Nanobody design against a putative steroid delta-isomerase from Microthrix

The starting design is a nanobody (VHH) modelled against a putative steroid delta-isomerase from Microthrix, possibly one domain of that protein. All structures and binding effects described here are computed, not measured.

Target sequence: MGTTRWTTQVWAERRPGSVSVMSADPAAILSAVESYIKFFSTNDRAGYLSLFADDAWVEDPVGSPKHQGLDAIGAFWDGSRELAPEIELRLIKVNVCGGEVAFLMEIRPMLGDQQMVMTAIDVMTFDDDARVTTLRAYFDMSEMRLADD

Starting nanobody: QVQLVESGGGSVQAGGSLRLSCAASGNLSDFQLMGWFRQGPGKEREGVASIIIADGRAYYTDSVKGRFTISQDNAKNTIYLQMNSLKPEDTAMYFCAGVRFPGPDDDLPGWLAYWGRGTQVTVSS

Modelled complex:
Amino acid sequence: MGTTRWTTQVWAERRPGSVSVMSADPAAILSAVESYIKFFSTNDRAGYLSLFADDAWVEDPVGSPKHQGLDAIGAFWDGSRELAPEIELRLIKVNVCGGEVAFLMEIRPMLGDQQMVMTAIDVMTFDDDARVTTLRAYFDMSEMRLADD
Amino acid sequence: QVQLVESGGGSVQAGGSLRLSCAASGNLSDFQLMGWFRQGPGKEREGVASIIIADGRAYYTDSVKGRFTISQDNAKNTIYLQMNSLKPEDTAMYFCAGVRFPGPDDDLPGWLAYWGRGTQVTVSS
């Protein structure tokens, strides 16, 4: 019953893969964020949607209803582009942790010939192939302002 | 469903004034951002003016600065565009638009643009 038996039994009963890290490679996650910025900024709908897993959802902003699946995510894209066809994203800071990412960016839509700006924080989770499974966006529209040079 | 209805368009001589109204069928405070857009003959639609509903800050495209003023009246659930010193180049169909977050009971996608049907402004030289 002693310490030796407990230690031996614990090790013997452990299974391979008890440390299950079923997460995407951090470099692939960073590449996905860079692609997200690029496809969004270049108005590449097909590229943007290709970043998401088939059953992904987007909560943008947090507190609004989720856009579940590629059809809903695409509809959300279409709506945002109808109001602001030109939107530039600028990545400020990115942290990849534990198969997830949080990043701070500027969102810079055009109002006629004037560029506007606000900041947002996005958090993404990934499947094993580094496709986005969830996206949550945090921002406050009242922070929208004219972009300074 | 929230509806936006523009009014106040018409014909005016250069140098004249018009005031456009955009009445929302729901509470104006439900919108985060509202604005006016215009599309002239053979041109792409462009933003003209916007207003942040929470605090009333207004922004304008360069071609209308000093001549146009966007404002809101929360009691009437209406935004306005006061258009002074009108030029023939201001001739366009003017559209009201707004962006709101859906409430927890909405089935619609988030961040959805709402558009009015437009009101025509014609400025004669």

Numbering is sequential along each chain and follows no antibody scheme. The binder's CDR2 lies along target residues Ser142 to Leu146, while its CDR3 reaches the target's Pro61, Phe76, Phe139 and Met141. The binder framework covers target Leu83 with Phe37 and Trp115, and hydrogen-bonds to target Asp113 and Gln114 through Asp62.

Variant 1. Y59P replaces a CDR2 tyrosine that packs against target Met116, Arg145 and Leu146 and hydrogen-bonds to the Met144 backbone. The mutation is predicted to weaken binding greatly, and no reliable pose emerges. Proline removes the aromatic ring and may also distort the binder's backbone.

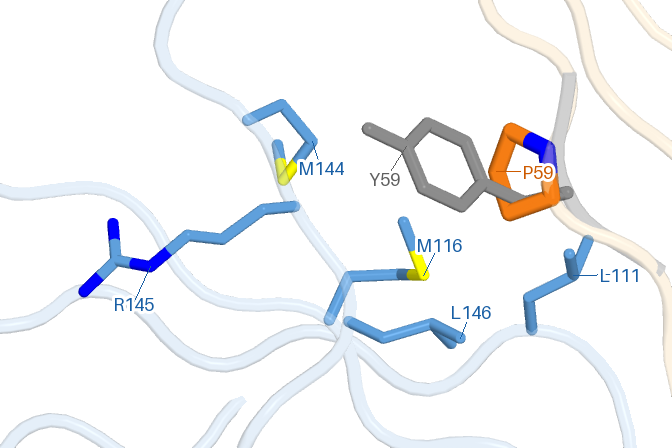
Y59P overlaid on the earlier pose near target Met116, Met144 and Leu146, with the old side chain gray, the new one orange and target residues blue. Throughout, dashed lines are the polar contacts of just the one model drawn; the text counts only contacts that most of the models share.

Variant 2. R57Q/G103Y/W111F changes CDR2 Arg57, which bonds to the target backbone at Ser142 and Met144, and two CDR3 residues. Gly103 grazes target Pro65, while Trp111 bonds to the Asp60 backbone and contacts Pro61, Phe76, Phe139 and Met141. The variant underperforms badly in silico and cannot be placed with confidence. Shrinking the well-packed tryptophan is a plausible cause, though untested alone.

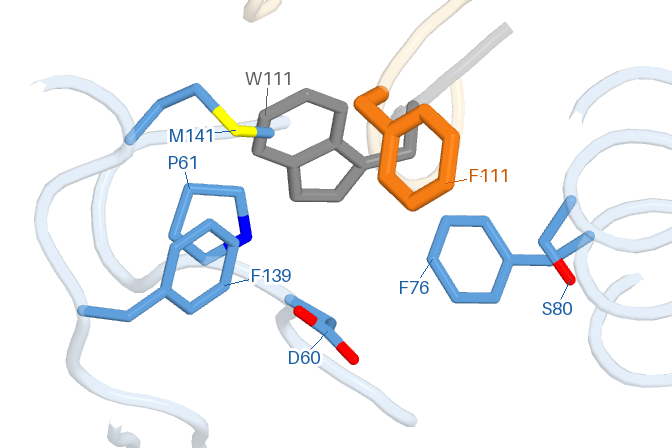
W111F overlaid on the earlier pose among target Asp60, Pro61, Phe76, Phe139 and Met141.

Variant 3. F101V/P109Y alters CDR3, where Phe101 rests on target Pro61 and Phe139 and the binder's Pro109 brushes target His67. The pair is expected to hurt severely, leaving the pose uncertain. Lost aromatic packing or a less rigid loop could be responsible.

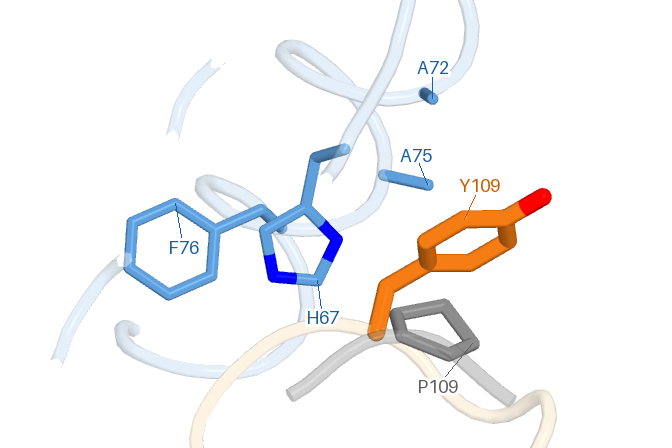
P109Y with target His67, Ala72, Ala75 and Phe76.

Variant 4. I52V/R57Y trims CDR2 Ile52, which touches target Ser142 and Met144, and replaces the arginine that bonds to their backbone. The pair is predicted to strengthen binding greatly and becomes the working design. The pose shifts, with Val52 still on target Ser142 and Tyr57 against target Arg145. Binder Asp55 gains a salt bridge to that arginine, while binder Tyr59 and Thr61 lose hydrogen bonds to the target backbone. Removing a positive charge near Arg145 may help, but the two mutations cannot be separated.

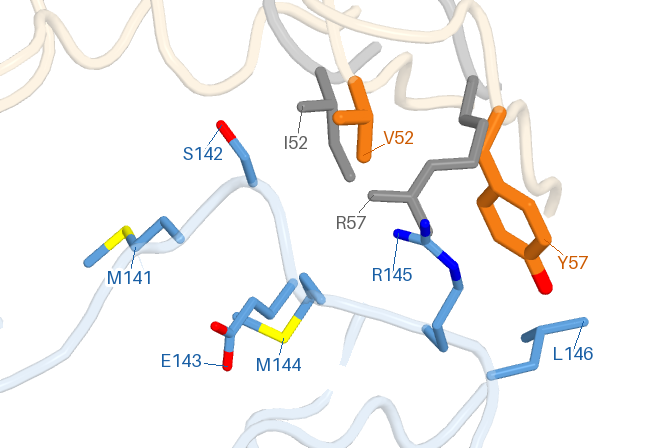
R57Y and I52V along the target stretch from Met141 to Leu146.

Variant 5. D55L/Y59F/L112V removes the Asp55 salt bridge, takes the hydroxyl from Tyr59, now on target Leu111, Met116 and Leu146, and shortens CDR3 Leu112, which has no stable contact. Predicted binding weakens sharply, with no dependable pose. The lost charge pair is one suspect among three changes.

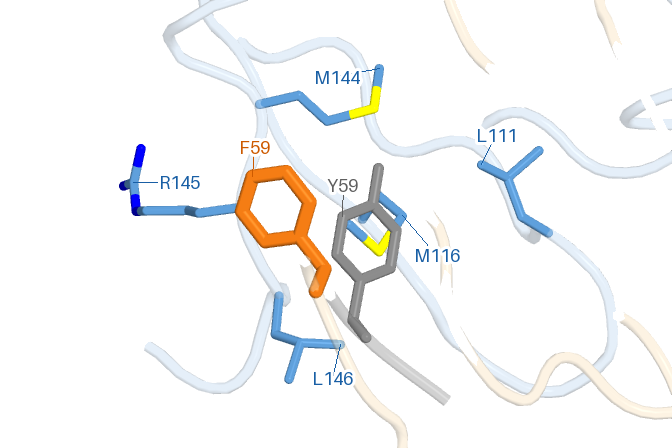
Y59F with target Leu111, Met116, Met144, Arg145 and Leu146.

Variant 6. Q32L/S50E/D55I replaces CDR1 Gln32, which bonds to target Asp140 and touches Met141, along with CDR2 Ser50, just reaching target Leu111, and the salt-bridging Asp55. This variant underperforms in silico. In a shifted pose, Leu32 meets target Met141 and Met144, Ile55 meets Met116, Arg145 and Leu146, and Glu50 finds no lasting partner. The added packing apparently fails to repay the lost polar interactions.

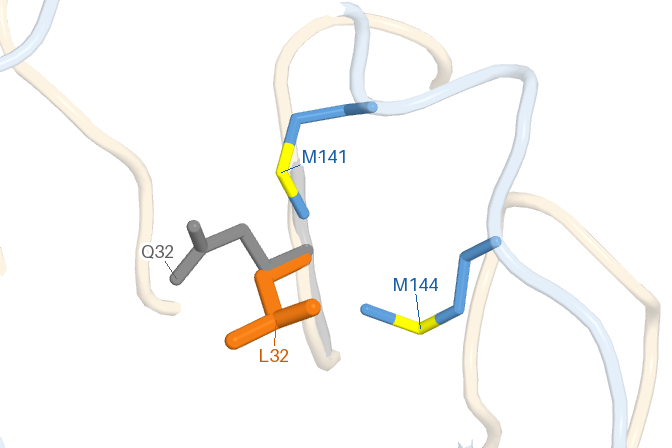
Q32L with target Met141 and Met144, the earlier binder overlaid on the new pose.

Variant 7. A54F/P102R enlarges CDR2 Ala54, at the edge of target Ser142, and replaces CDR3 Pro102, which lies on target Pro61, Gly63 and Ser64. The mutations are expected to hurt considerably. Phe54 gains nothing, Arg102 only skims the target loop, and binder Trp111 loses contact with target Phe40 and Ile87. The compact proline probably fits this loop better than a long, charged chain.

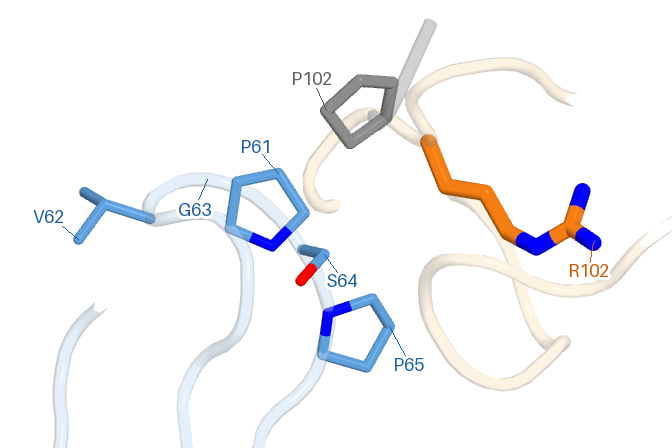
P102R beside the target loop from Pro61 to Pro65.

Variant 8. L112N puts a polar amide at a CDR3 position with no consistent target contact. It outperforms the working design in silico and replaces it. Asn112 hydrogen-bonds to the backbone of target Phe76 and packs on Phe76 and Gly79, while binder Trp111 trades target Phe40 and Ile87 for Met118. The gain likely comes from that bond to the helix, which a leucine side chain cannot make.

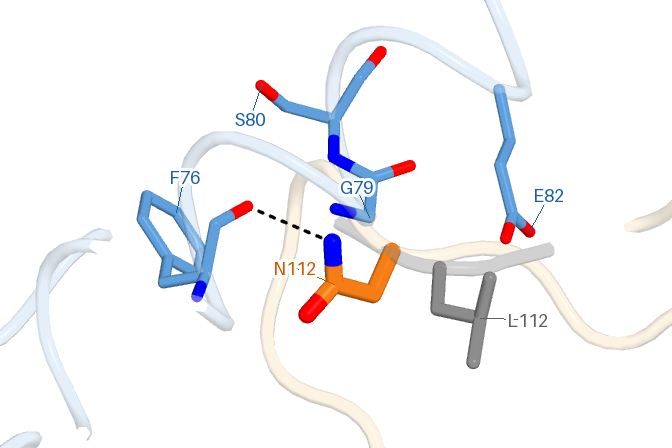
L112N with target Phe76, Gly79, Ser80 and Glu82.

Variant 9. N112H swaps that helix-bonded amide for an imidazole ring. The change is predicted to weaken binding substantially. His112 only grazes target Gly79, and binder Phe37 and Trp115 both come off target Leu83. Polarity alone seems insufficient, and the ring may be the wrong size or shape to make the bond.

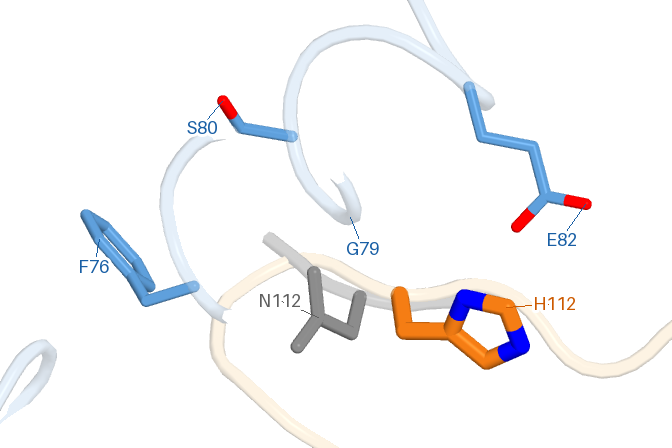
N112H with target Phe76, Gly79, Ser80 and Glu82.

Variant 10. S50G/Y59W/D106V changes Ser50 and CDR3 Asp106, in marginal contact with target Leu111 and Pro65 respectively, and Tyr59, which covers target Leu111, Met116 and Leu146. The combination is expected to help and becomes the working design. Trp59 keeps those contacts and adds target Gln114, to which the backbone of binder Tyr60 now bonds. Gly50 has no steady contact and Val106 stays peripheral. The broader ring plausibly covers the hydrophobic patch better, though no variant isolates it.

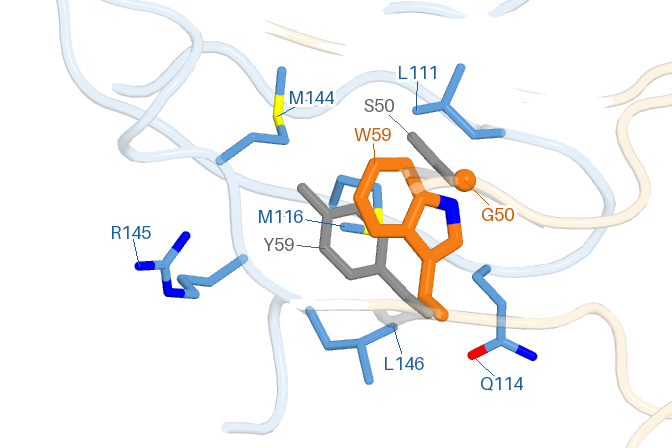
Y59W and S50G with target Leu111, Gln114, Met116 and Leu146.

Variant 11. D55S/N112G removes the binder side chains that pair with target Arg145 and the Phe76 backbone. In silico, it underperforms by a wide margin. Neither replacement holds a contact, and binder Gln32 and Tyr60 also lose their hydrogen bonds. The two polar anchors may help seat the whole interface, although their shares are unknown.

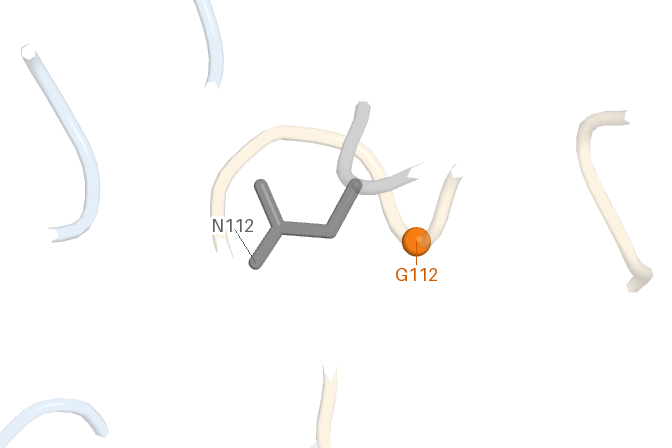
N112G, with the earlier binder overlaid on the new pose and no target residue near enough to draw.

Variant 12. V52W puts a large ring in place of the CDR2 valine on target Ser142. A large loss of binding is predicted. Trp52 reaches target Met116, Ser142 and Met144 and bonds to the Met141 backbone, but binder Leu33, Tyr60 and Pro109 each lose a contact. Its bulk probably displaces its neighbors, so a well-connected residue can still cost the interface.

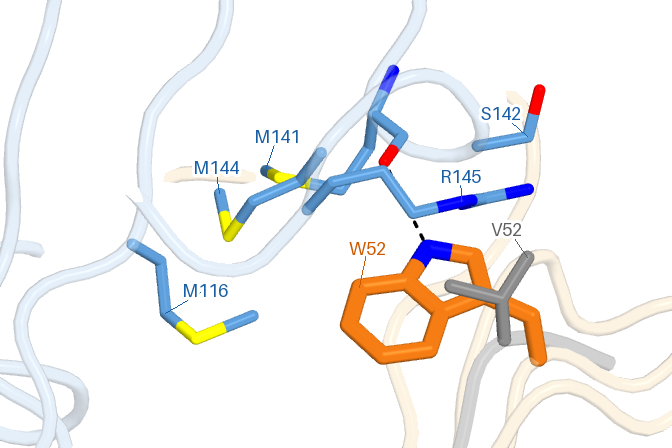
V52W with target Met116, Met141, Ser142 and Met144.

Variant 13. L33F enlarges a CDR1 leucine that sits against target Met141 and Met144. The mutation is expected to hurt. Phe33 leaves both methionines and only brushes target Leu111, and binder Tyr60 loses its bond to target Gln114. A rigid ring seems to suit this space less well than leucine.

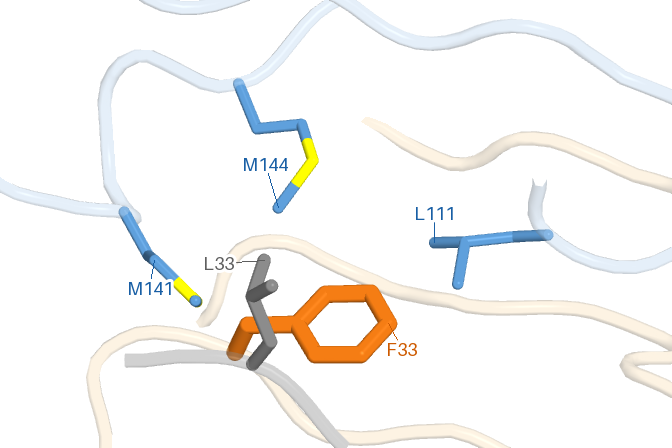
L33F with target Leu111, Met141 and Met144.

Variant 14. G110A adds a methyl group where CDR3 passes lightly over target Pro61, Phe139 and Met141. It underperforms in silico. Ala110 packs on target Pro61, and binder Trp111 gains target Asp60 and Phe139 but loses the target's Pro109. The binder's own Pro109 also leaves target Ser64. This exchange does not clearly explain the result, though the loop may need glycine's flexibility.

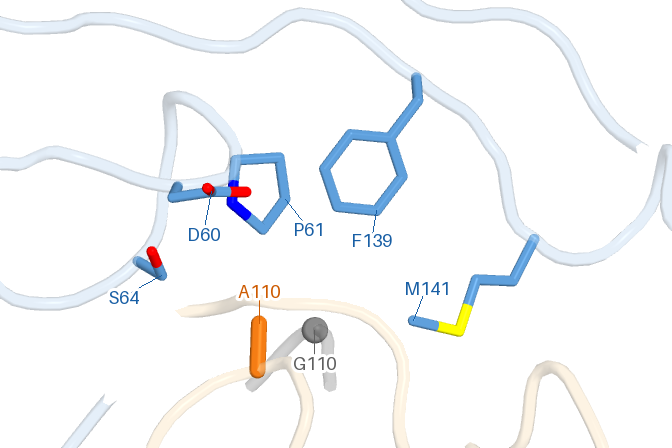
G110A with target Asp60, Pro61, Ser64, Phe139 and Met141.

Variant 15. V99F/W111T enlarges CDR3 Val99, on target Met141, and shrinks Trp111, which is surrounded by target Ser80, Leu83, Ile107, Pro109, Met118 and Met141. The pair is predicted to weaken binding markedly. The pose shifts and Thr111 holds no contact, while Phe99 packs on target Leu83 and Met141. Vacating the hydrophobic pocket is the likeliest cause, although the mutations come together.

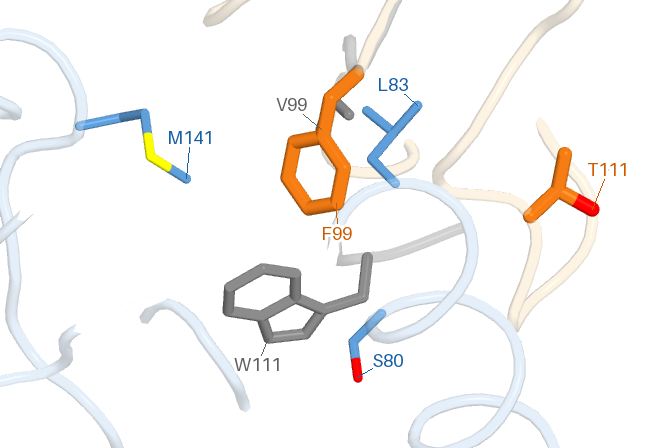
W111T and V99F with target Ser80, Leu83 and Met141, the earlier binder overlaid on the new pose.

Variant 16. V52P replaces the valine on target Ser142 with a residue of similar size. It is expected to hurt greatly, and no trustworthy pose results. Proline's constrained backbone may disrupt the shape of CDR2.

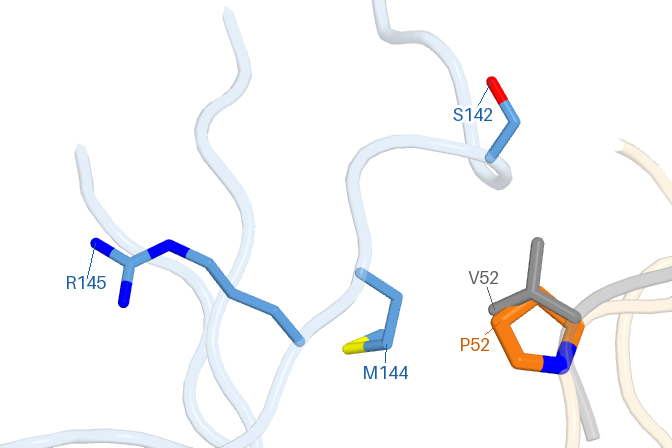
V52P with target Ser142, Met144 and Arg145.

The best design overall is variant 10, carrying S50G/I52V/R57Y/Y59W/D106V/L112N. It far outperforms the starting design in silico, and its interface is predicted with confidence.

Final nanobody: QVQLVESGGGSVQAGGSLRLSCAASGNLSDFQLMGWFRQGPGKEREGVAGIVIADGYAWYTDSVKGRFTISQDNAKNTIYLQMNSLKPEDTAMYFCAGVRFPGPDVDLPGWNAYWGRGTQVTVSS

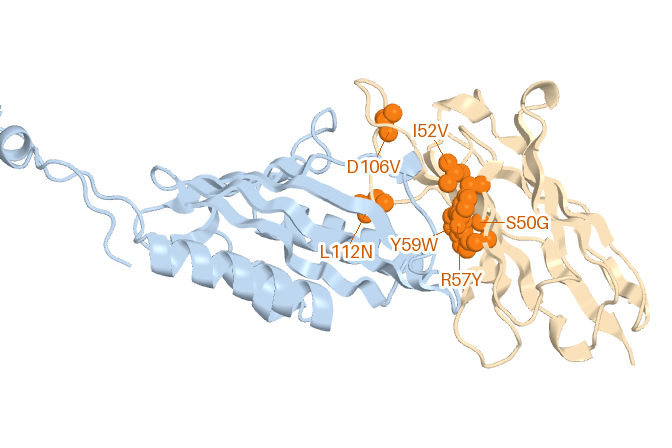
The final complex, with the target pale blue, the binder pale orange and side chains that differ from the start as orange spheres.

Against this target, the predictions favor two hydrophobic anchors: binder Trp111 in the pocket around target Leu83, Ile107, Met118 and Met141, and a broad aromatic at binder position 59 over target Leu111, Met116 and Leu146. They also favor well-placed polar partners, namely Asn112 for the target Phe76 backbone, Asp55 for Arg145 and Gln32 for Asp140. Binder Tyr57 lies on target Arg145 and, in the final model, bonds to Asp149 and the Leu146 backbone. Elsewhere on the binder, modest side chains are preferred: Leu33 on the target methionines, Val52 on Ser142, and Pro102 and Gly110 beside the Pro61 loop. The predictions disfavor proline at binder positions 52 and 59, added bulk at 33, 52 and 110, and histidine at 112. Every variant that replaces Asp55 or Trp111 also fares worse, though always alongside other mutations.